Mutations in a minibinder against a Fusobacterium Panacea domain protein

The target is the antitoxin SocA-like Panacea domain-containing protein from Fusobacterium.

Target sequence: MSNLDKICSLIFYKDNNISNLVLQKLLYFIQAYSLVKYGKEAFTEEIEAWMYGPVVPEAYYNVKNNNNFYKNNDYQMLDEKTSGIVEEVVDVFGKINPFVLVDLTHSYSPWKNAWENIGWNAIIDTKDIAEYHRERGNENNGSIF

Starting binder sequence: DAIMALIRELFESPPSGDREAARKAFEAMVQRRARQGAPSLLALLPHVDEVVDQFVDLRKSVQ

The two are predicted to dock like this:
Amino acid sequence: MSNLDKICSLIFYKDNNISNLVLQKLLYFIQAYSLVKYGKEAFTEEIEAWMYGPVVPEAYYNVKNNNNFYKNNDYQMLDEKTSGIVEEVVDVFGKINPFVLVDLTHSYSPWKNAWENIGWNAIIDTKDIAEYHRERGNENNGSIF
Amino acid sequence: DAIMALIRELFESPPSGDREAARKAFEAMVQRRARQGAPSLLALLPHVDEVVDQFVDLRKSVQ
């Protein structure tokens, strides 16, 4: 059982009505937060550039194929550091207008560079995510988003 | 940018009706904008199923 499975389980536990689009934006923010705060990935699955911003295709298709795929107890096995990140990201971003989330992720160079250089399905390198959001935090009074 | 302009038009003039109406509206918007100077948008057409799925999710923001 992957950390991605446990993370998605926790997201839906906190808000059972999260759309698949919002889920993908939350996964990007969780990964960015983990990379900046702890220097490690929250999950190992790839993040791709899509038209509406970053997507984790494995999670995207699991939810598309079964809306209840992650509505389970897997979150109970997630470590406390990662659980804390997930809870904060859901609390801050989970009810924000999805258009705002799309605009935000479009403004970040990891998506923008992948999209502009390769296009749809371009892999967004976690090194680029870490570098961009660390630098953003340095320039933005600690706010990495 | 051209992507955000396309997204905004889709939501300012949302198709009524089902998924097929949304697909046709998206394809028409892409074709028109490609003719008007954004031909790179034609690369979106193979991804119409994902675009429509995510459009439906964005539209649900009114719920």

All structures and effects on binding described here are a prediction model's estimates, presumably reasonable but not measured.

The first mutant, D49E, lengthens an acidic side chain in binder helix 4 that makes no lasting contact with the target. It comes out far ahead of the starting design in the prediction and becomes the parent. Glu49 does not engage the target either, but binder Ile3 gains contact with target His106 and binder Arg8 with target Phe99, while binder Leu44, Val51 and Leu58 lose some contact with target Met51 or Tyr52. Glutamate favors helices more than aspartate does, so a steadier helix 4 may be responsible, although the contacts do not establish this.

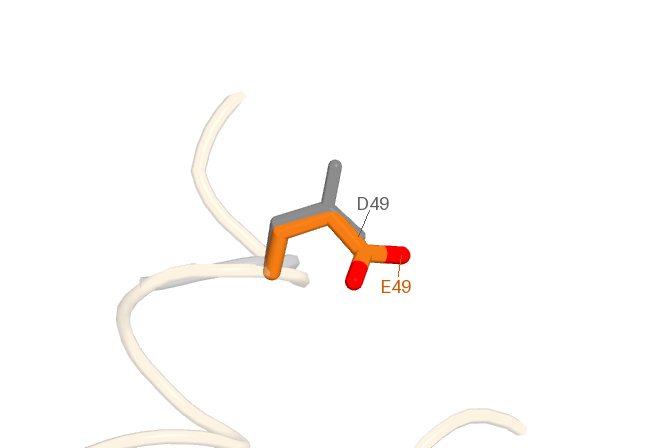
D49E, with the old side chain in gray and the new one in orange; target residues, blue in the close-ups, are too distant to appear here. Here and below, any dashes link polar atoms that lie close in one sampled model; a bond that most other predictions lack is treated as absent in the text.

E50Y replaces the next residue in helix 4, a glutamate that lies against target Trp50, Tyr60 and Trp120 and hydrogen-bonds to target Tyr61. The mutation is computed to be strongly unfavorable. Tyr50 keeps a hydrogen bond to Tyr61 and rests against it but leaves the other rings, and binder Asp53 loses its hydrogen bond to target Tyr60. This aromatic cluster probably lacks room for another bulky ring.

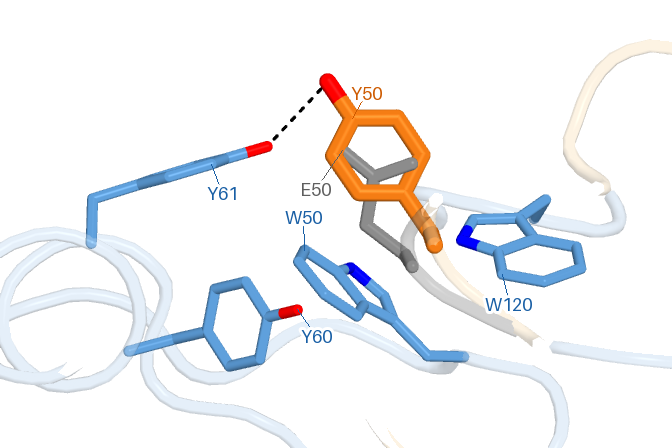
E50Y with target Trp50, Tyr60, Tyr61 and Trp120.

In helix 1, L6W enlarges a leucine that rests against target Met51. This mutant comes out behind the parent in the prediction. Trp6 only grazes Met51, and binder Leu44 loses contact with target Trp120. The rigid indole seems to fit beside the methionine less well than leucine, despite offering more hydrophobic surface.

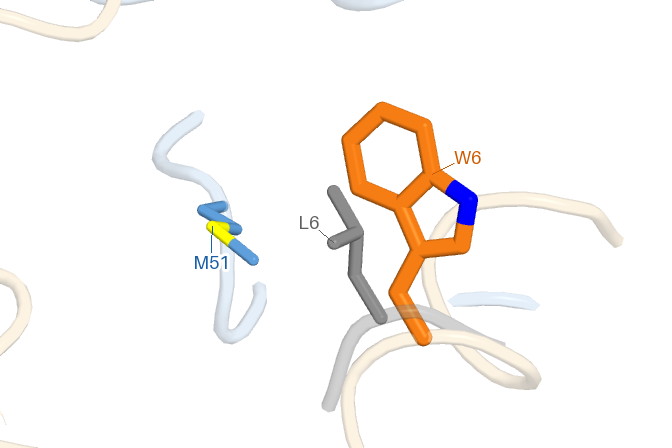
L6W with target Met51.

A21V alters an alanine in helix 2 that has no regular contact with the target. The prediction puts it far behind. Val21 also stays clear of the target, yet helix 1 loses contacts with target Phe99, Asp103 and His106, and those given up with D49E return. The β-branched valine may disturb the binder's own helix or core and thereby shift the binding face.

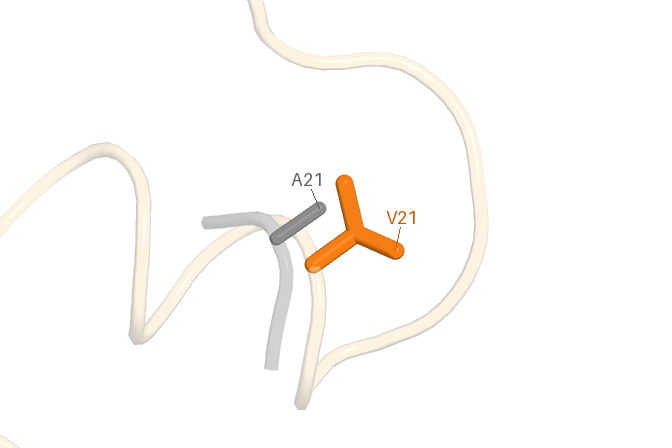
A21V, with no target residue near enough to be drawn.

M4I changes a helix 1 methionine that lies across target Phe99, Val102, Asp103 and His106. It is computed to be highly unfavorable. Ile4 reaches only His106, and binder Ile3 and Arg8 lose their contacts with target His106 and Phe99, respectively. Isoleucine is hydrophobic too, so the likely deficit is in reach and flexibility along this target helix.

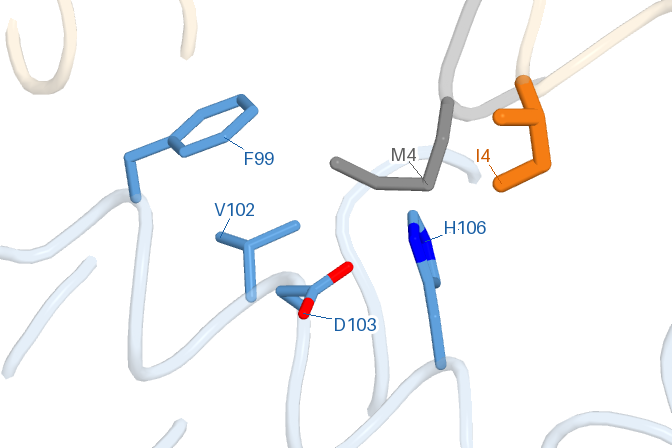
M4I with target Phe99, Val102, Asp103 and His106.

M4N puts a short, polar side chain in place of the same methionine and its contacts from target Phe99 to His106. This mutant also falls far behind in the prediction. Asn4 merely brushes His106, and binder Ile3 and Arg8 lose the same contacts as with M4I. Asparagine apparently has neither the length nor the nonpolar surface to cover the patch.

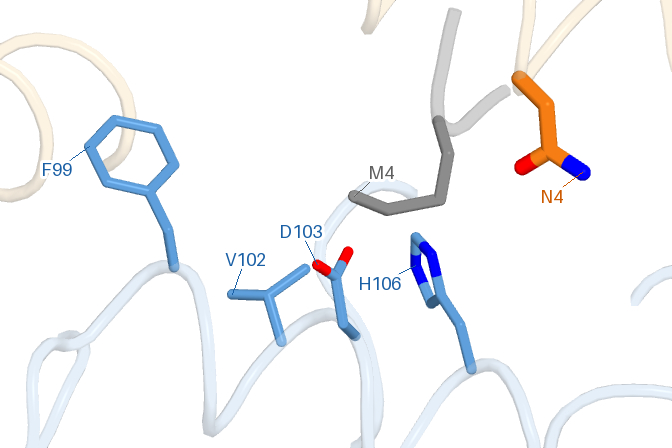
M4N with target Phe99, Val102, Asp103 and His106.

D53T removes a helix 4 carboxylate that hydrogen-bonds to target Tyr60 and forms a salt bridge with target Lys64. The change is computed to be unfavorable. Thr53 touches Lys64 but makes neither polar interaction, and binder Gln54 and Asp57 no longer rest against target Leu21. A new backbone hydrogen bond from binder Val51 to target Tyr52 does not appear to compensate for the lost charge pairing.

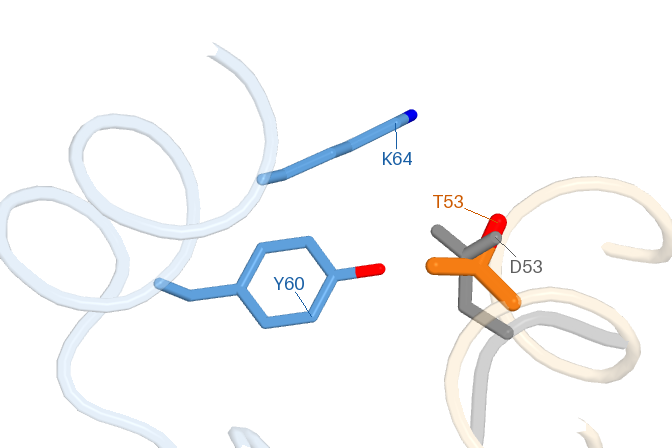
D53T with target Tyr60 and Lys64.

A2P places proline at the start of helix 1, where alanine makes no persistent target contact. The mutant comes out ahead in the prediction and becomes the parent, which now carries D49E+A2P. Pro2 does not bind the target in the model, but its neighbor Ile3 gains contact with target Trp111. Proline is well accommodated in the first turn of a helix and may help hold Ile3 in position.

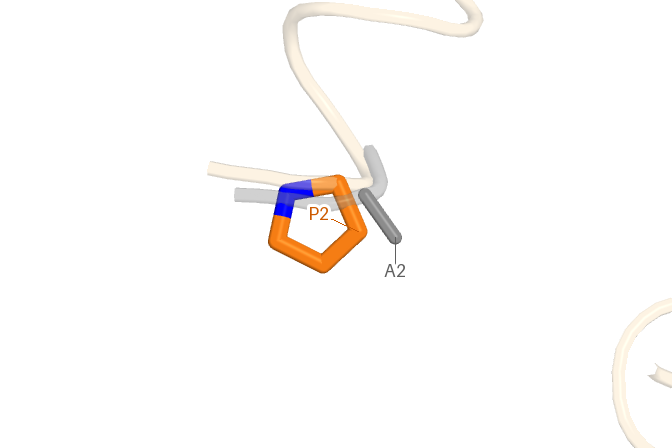
A2P, with no target residue within drawing range.

M4R introduces a positive charge at binder Met4, which in this parent contacts target Val102, Asp103 and His106. The computed effect is strongly unfavorable. Arg4 forms a salt bridge with Asp103 but gives up the methionine's packing, and binder Asp1 and Ile3 both lose their interactions with target His106. Together with M4I and M4N, this suggests that the site needs a side chain that is at once long, flexible and nonpolar.

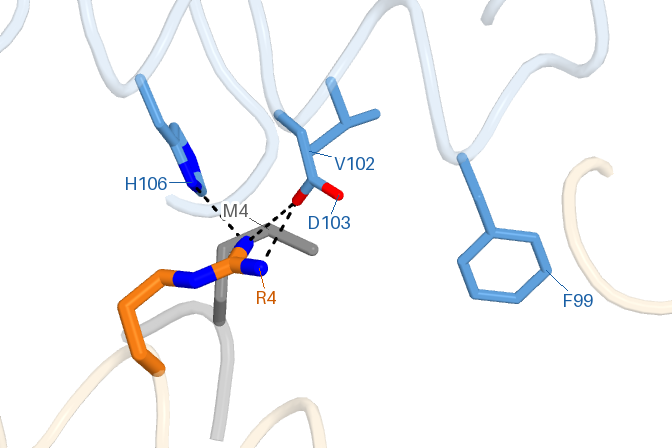
M4R with target Phe99, Val102, Asp103 and His106.

E50A truncates the binder glutamate that sits among target Trp50, Tyr60, Tyr61 and Trp120 and hydrogen-bonds to Tyr61. It comes out level with the parent in the prediction and is not kept. Ala50 still touches both tryptophans but neither tyrosine. The hydrogen bond thus seems dispensable, which supports excess bulk as the explanation for E50Y.

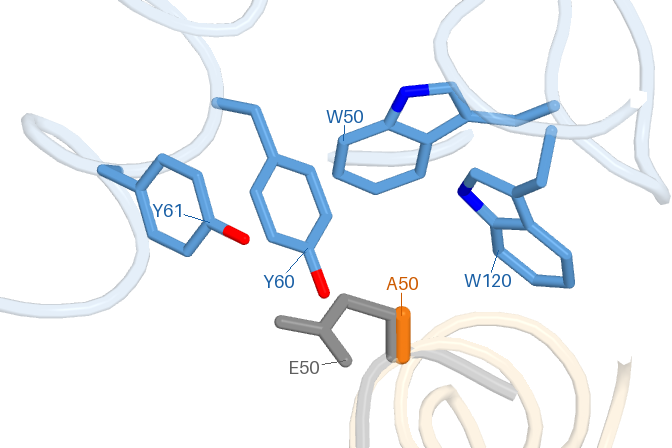
E50A with target Trp50, Tyr60, Tyr61 and Trp120.

S13A removes a hydroxyl from a helix 1 residue that does not engage the target. The mutation is computed to be neutral, and Ser13 stays. Alanine adds no contact, and a small change away from the binding face presumably matters little.

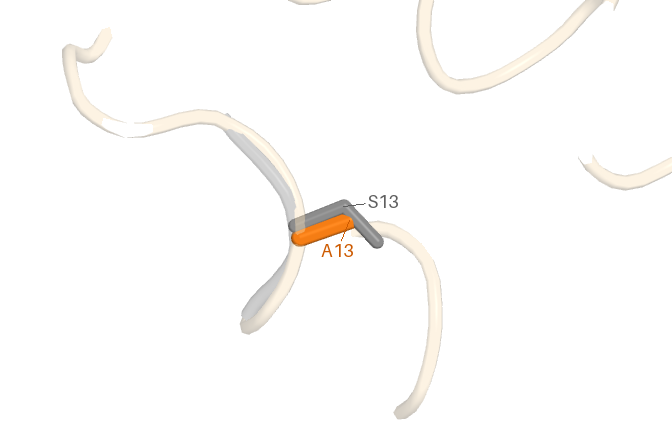
S13A, with no target residue close enough to show.

Q54L substitutes leucine for a helix 4 glutamine that lies against target Leu21 and Tyr52. The mutant comes out far behind in the prediction. Leu54 touches the same residues, so its own contacts do not explain the result. Helix 1 does rearrange: binder Met4 and Ile7 gain contact with target Phe99, while binder Ile3 loses target Met51 and binder Asp1 loses its hydrogen bond to target His106. The branched shape of leucine or the missing amide may alter how the binder sits.

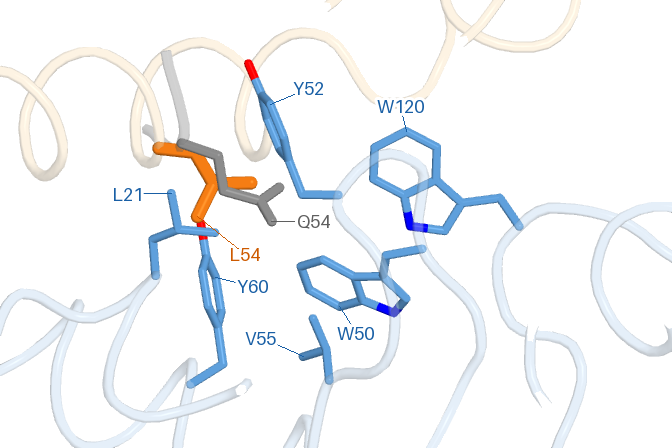
Q54L with target Leu21, Trp50, Tyr52, Val55, Tyr60 and Trp120.

I3M exchanges the helix 1 isoleucine that contacts target Met51, His106, Trp111 and Trp115. The prediction shows essentially no difference, and the parent is unchanged. Met3 keeps only the tryptophan contacts, which suggests that a hydrophobic group against these rings is sufficient here.

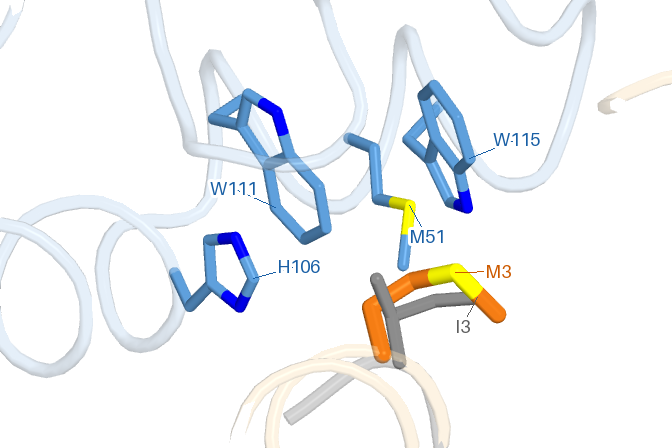
I3M with target Met51, His106, Trp111 and Trp115.

K24R swaps one basic residue for another at a helix 2 position without lasting target contact. It is computed to be neutral and is not carried forward. Arg24 stays off the target, although binder Val62 gains contact with target Phe99. Conserving the charge probably leaves the helix much as it was.

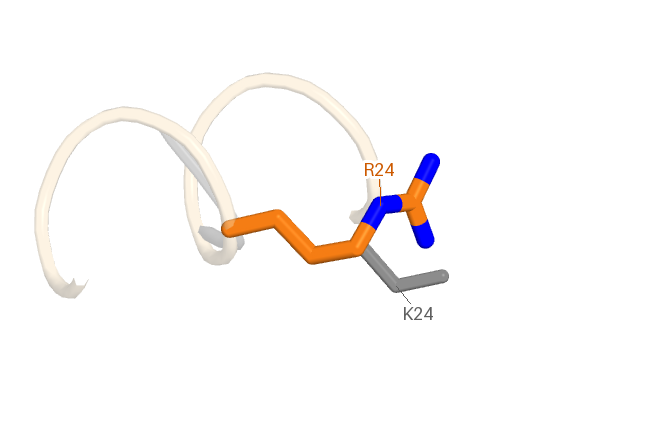
K24R, with no target residue near enough to appear.

V56I adds a carbon to a helix 4 valine that makes no consistent contact with the target. Mutant and parent come out about even in the prediction, so Val56 remains. Ile56 makes no target contact either, and the similar β-branched side chains appear interchangeable.

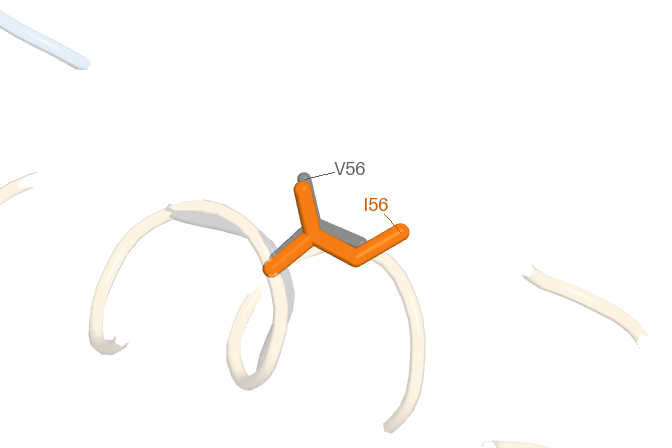
V56I, with no target residue in range of the close-up.

R8V replaces a helix 1 arginine that only skims target Phe99 and Asp103. The computed effect is negligible, and the mutation is not adopted. Val8 retains a faint contact with Phe99 alone, implying that the arginine's charge gains little from being near Asp103.

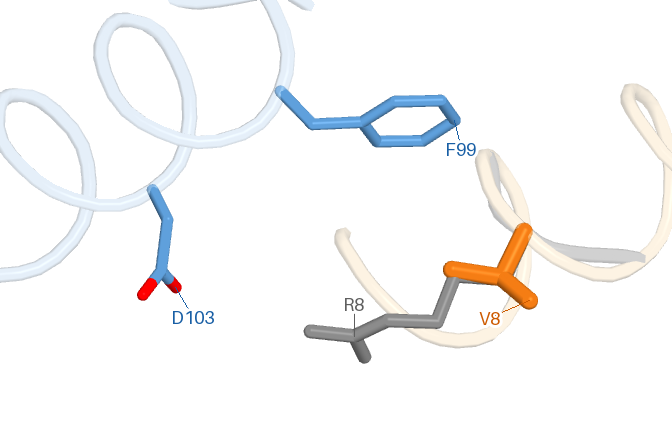
R8V with target Phe99 and Asp103.

R8L puts leucine in place of the same arginine, with its marginal contacts to target Phe99 and Asp103. This mutant, too, is on a par with the parent in the prediction and is not kept. Leu8 settles against Phe99, and binder Met4 gains contact with that ring while losing target His106. The gain and loss may offset each other, or this edge of the interface may simply be permissive.

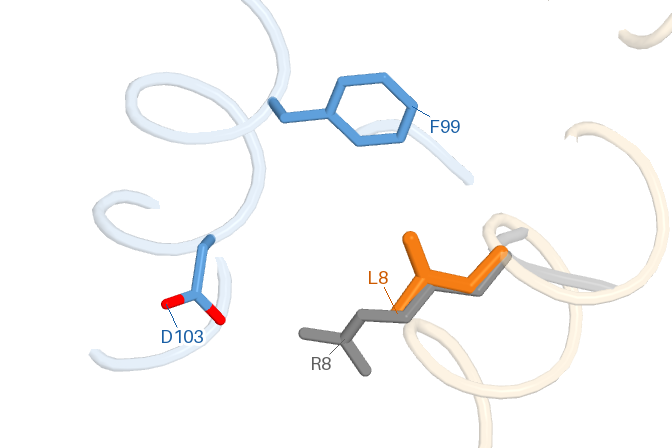
R8L with target Phe99 and Asp103.

The best design overall is D49E+A2P, which comes out far ahead of the starting binder and has a confidently predicted interface.

Final binder sequence: DPIMALIRELFESPPSGDREAARKAFEAMVQRRARQGAPSLLALLPHVEEVVDQFVDLRKSVQ

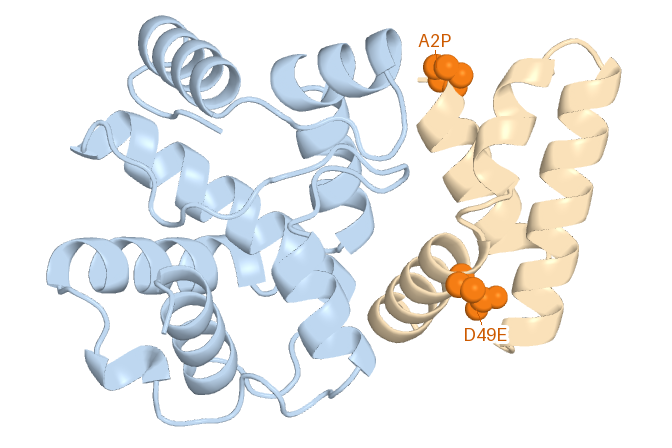
The final complex, with the target in pale blue, the binder in pale orange and the side chains of Pro2 and Glu49 as orange spheres.

Against this target, the predictions favor a hydrophobic face on binder helix 1. Position 4 does best with methionine along target Val102, Asp103 and His106, position 3 accepts isoleucine or methionine against target Trp111 and Trp115, and position 6 prefers leucine to tryptophan beside target Met51. Binder Ile7, Phe11, Phe26, Leu44, Val51 and Leu58 supply further nonpolar contact in the model but are untested.

On binder helix 4, the predictions favor aspartate at position 53 to pair with target Tyr60 and Lys64, glutamine at 54 beside target Leu21 and Tyr52, and glutamate or alanine at 50 within the target's aromatic cluster. Away from the interface, they favor Glu49, Pro2 and Ala21, plausibly because these suit the binder's helices, while positions 8, 13, 24 and 56 tolerate the changes tried. The changes they disfavor are bulky rings at 6 or 50, valine at 21, leucine at 54, removal of the carboxylate at 53, and a branched, polar or charged replacement for Met4, even one that forms a salt bridge.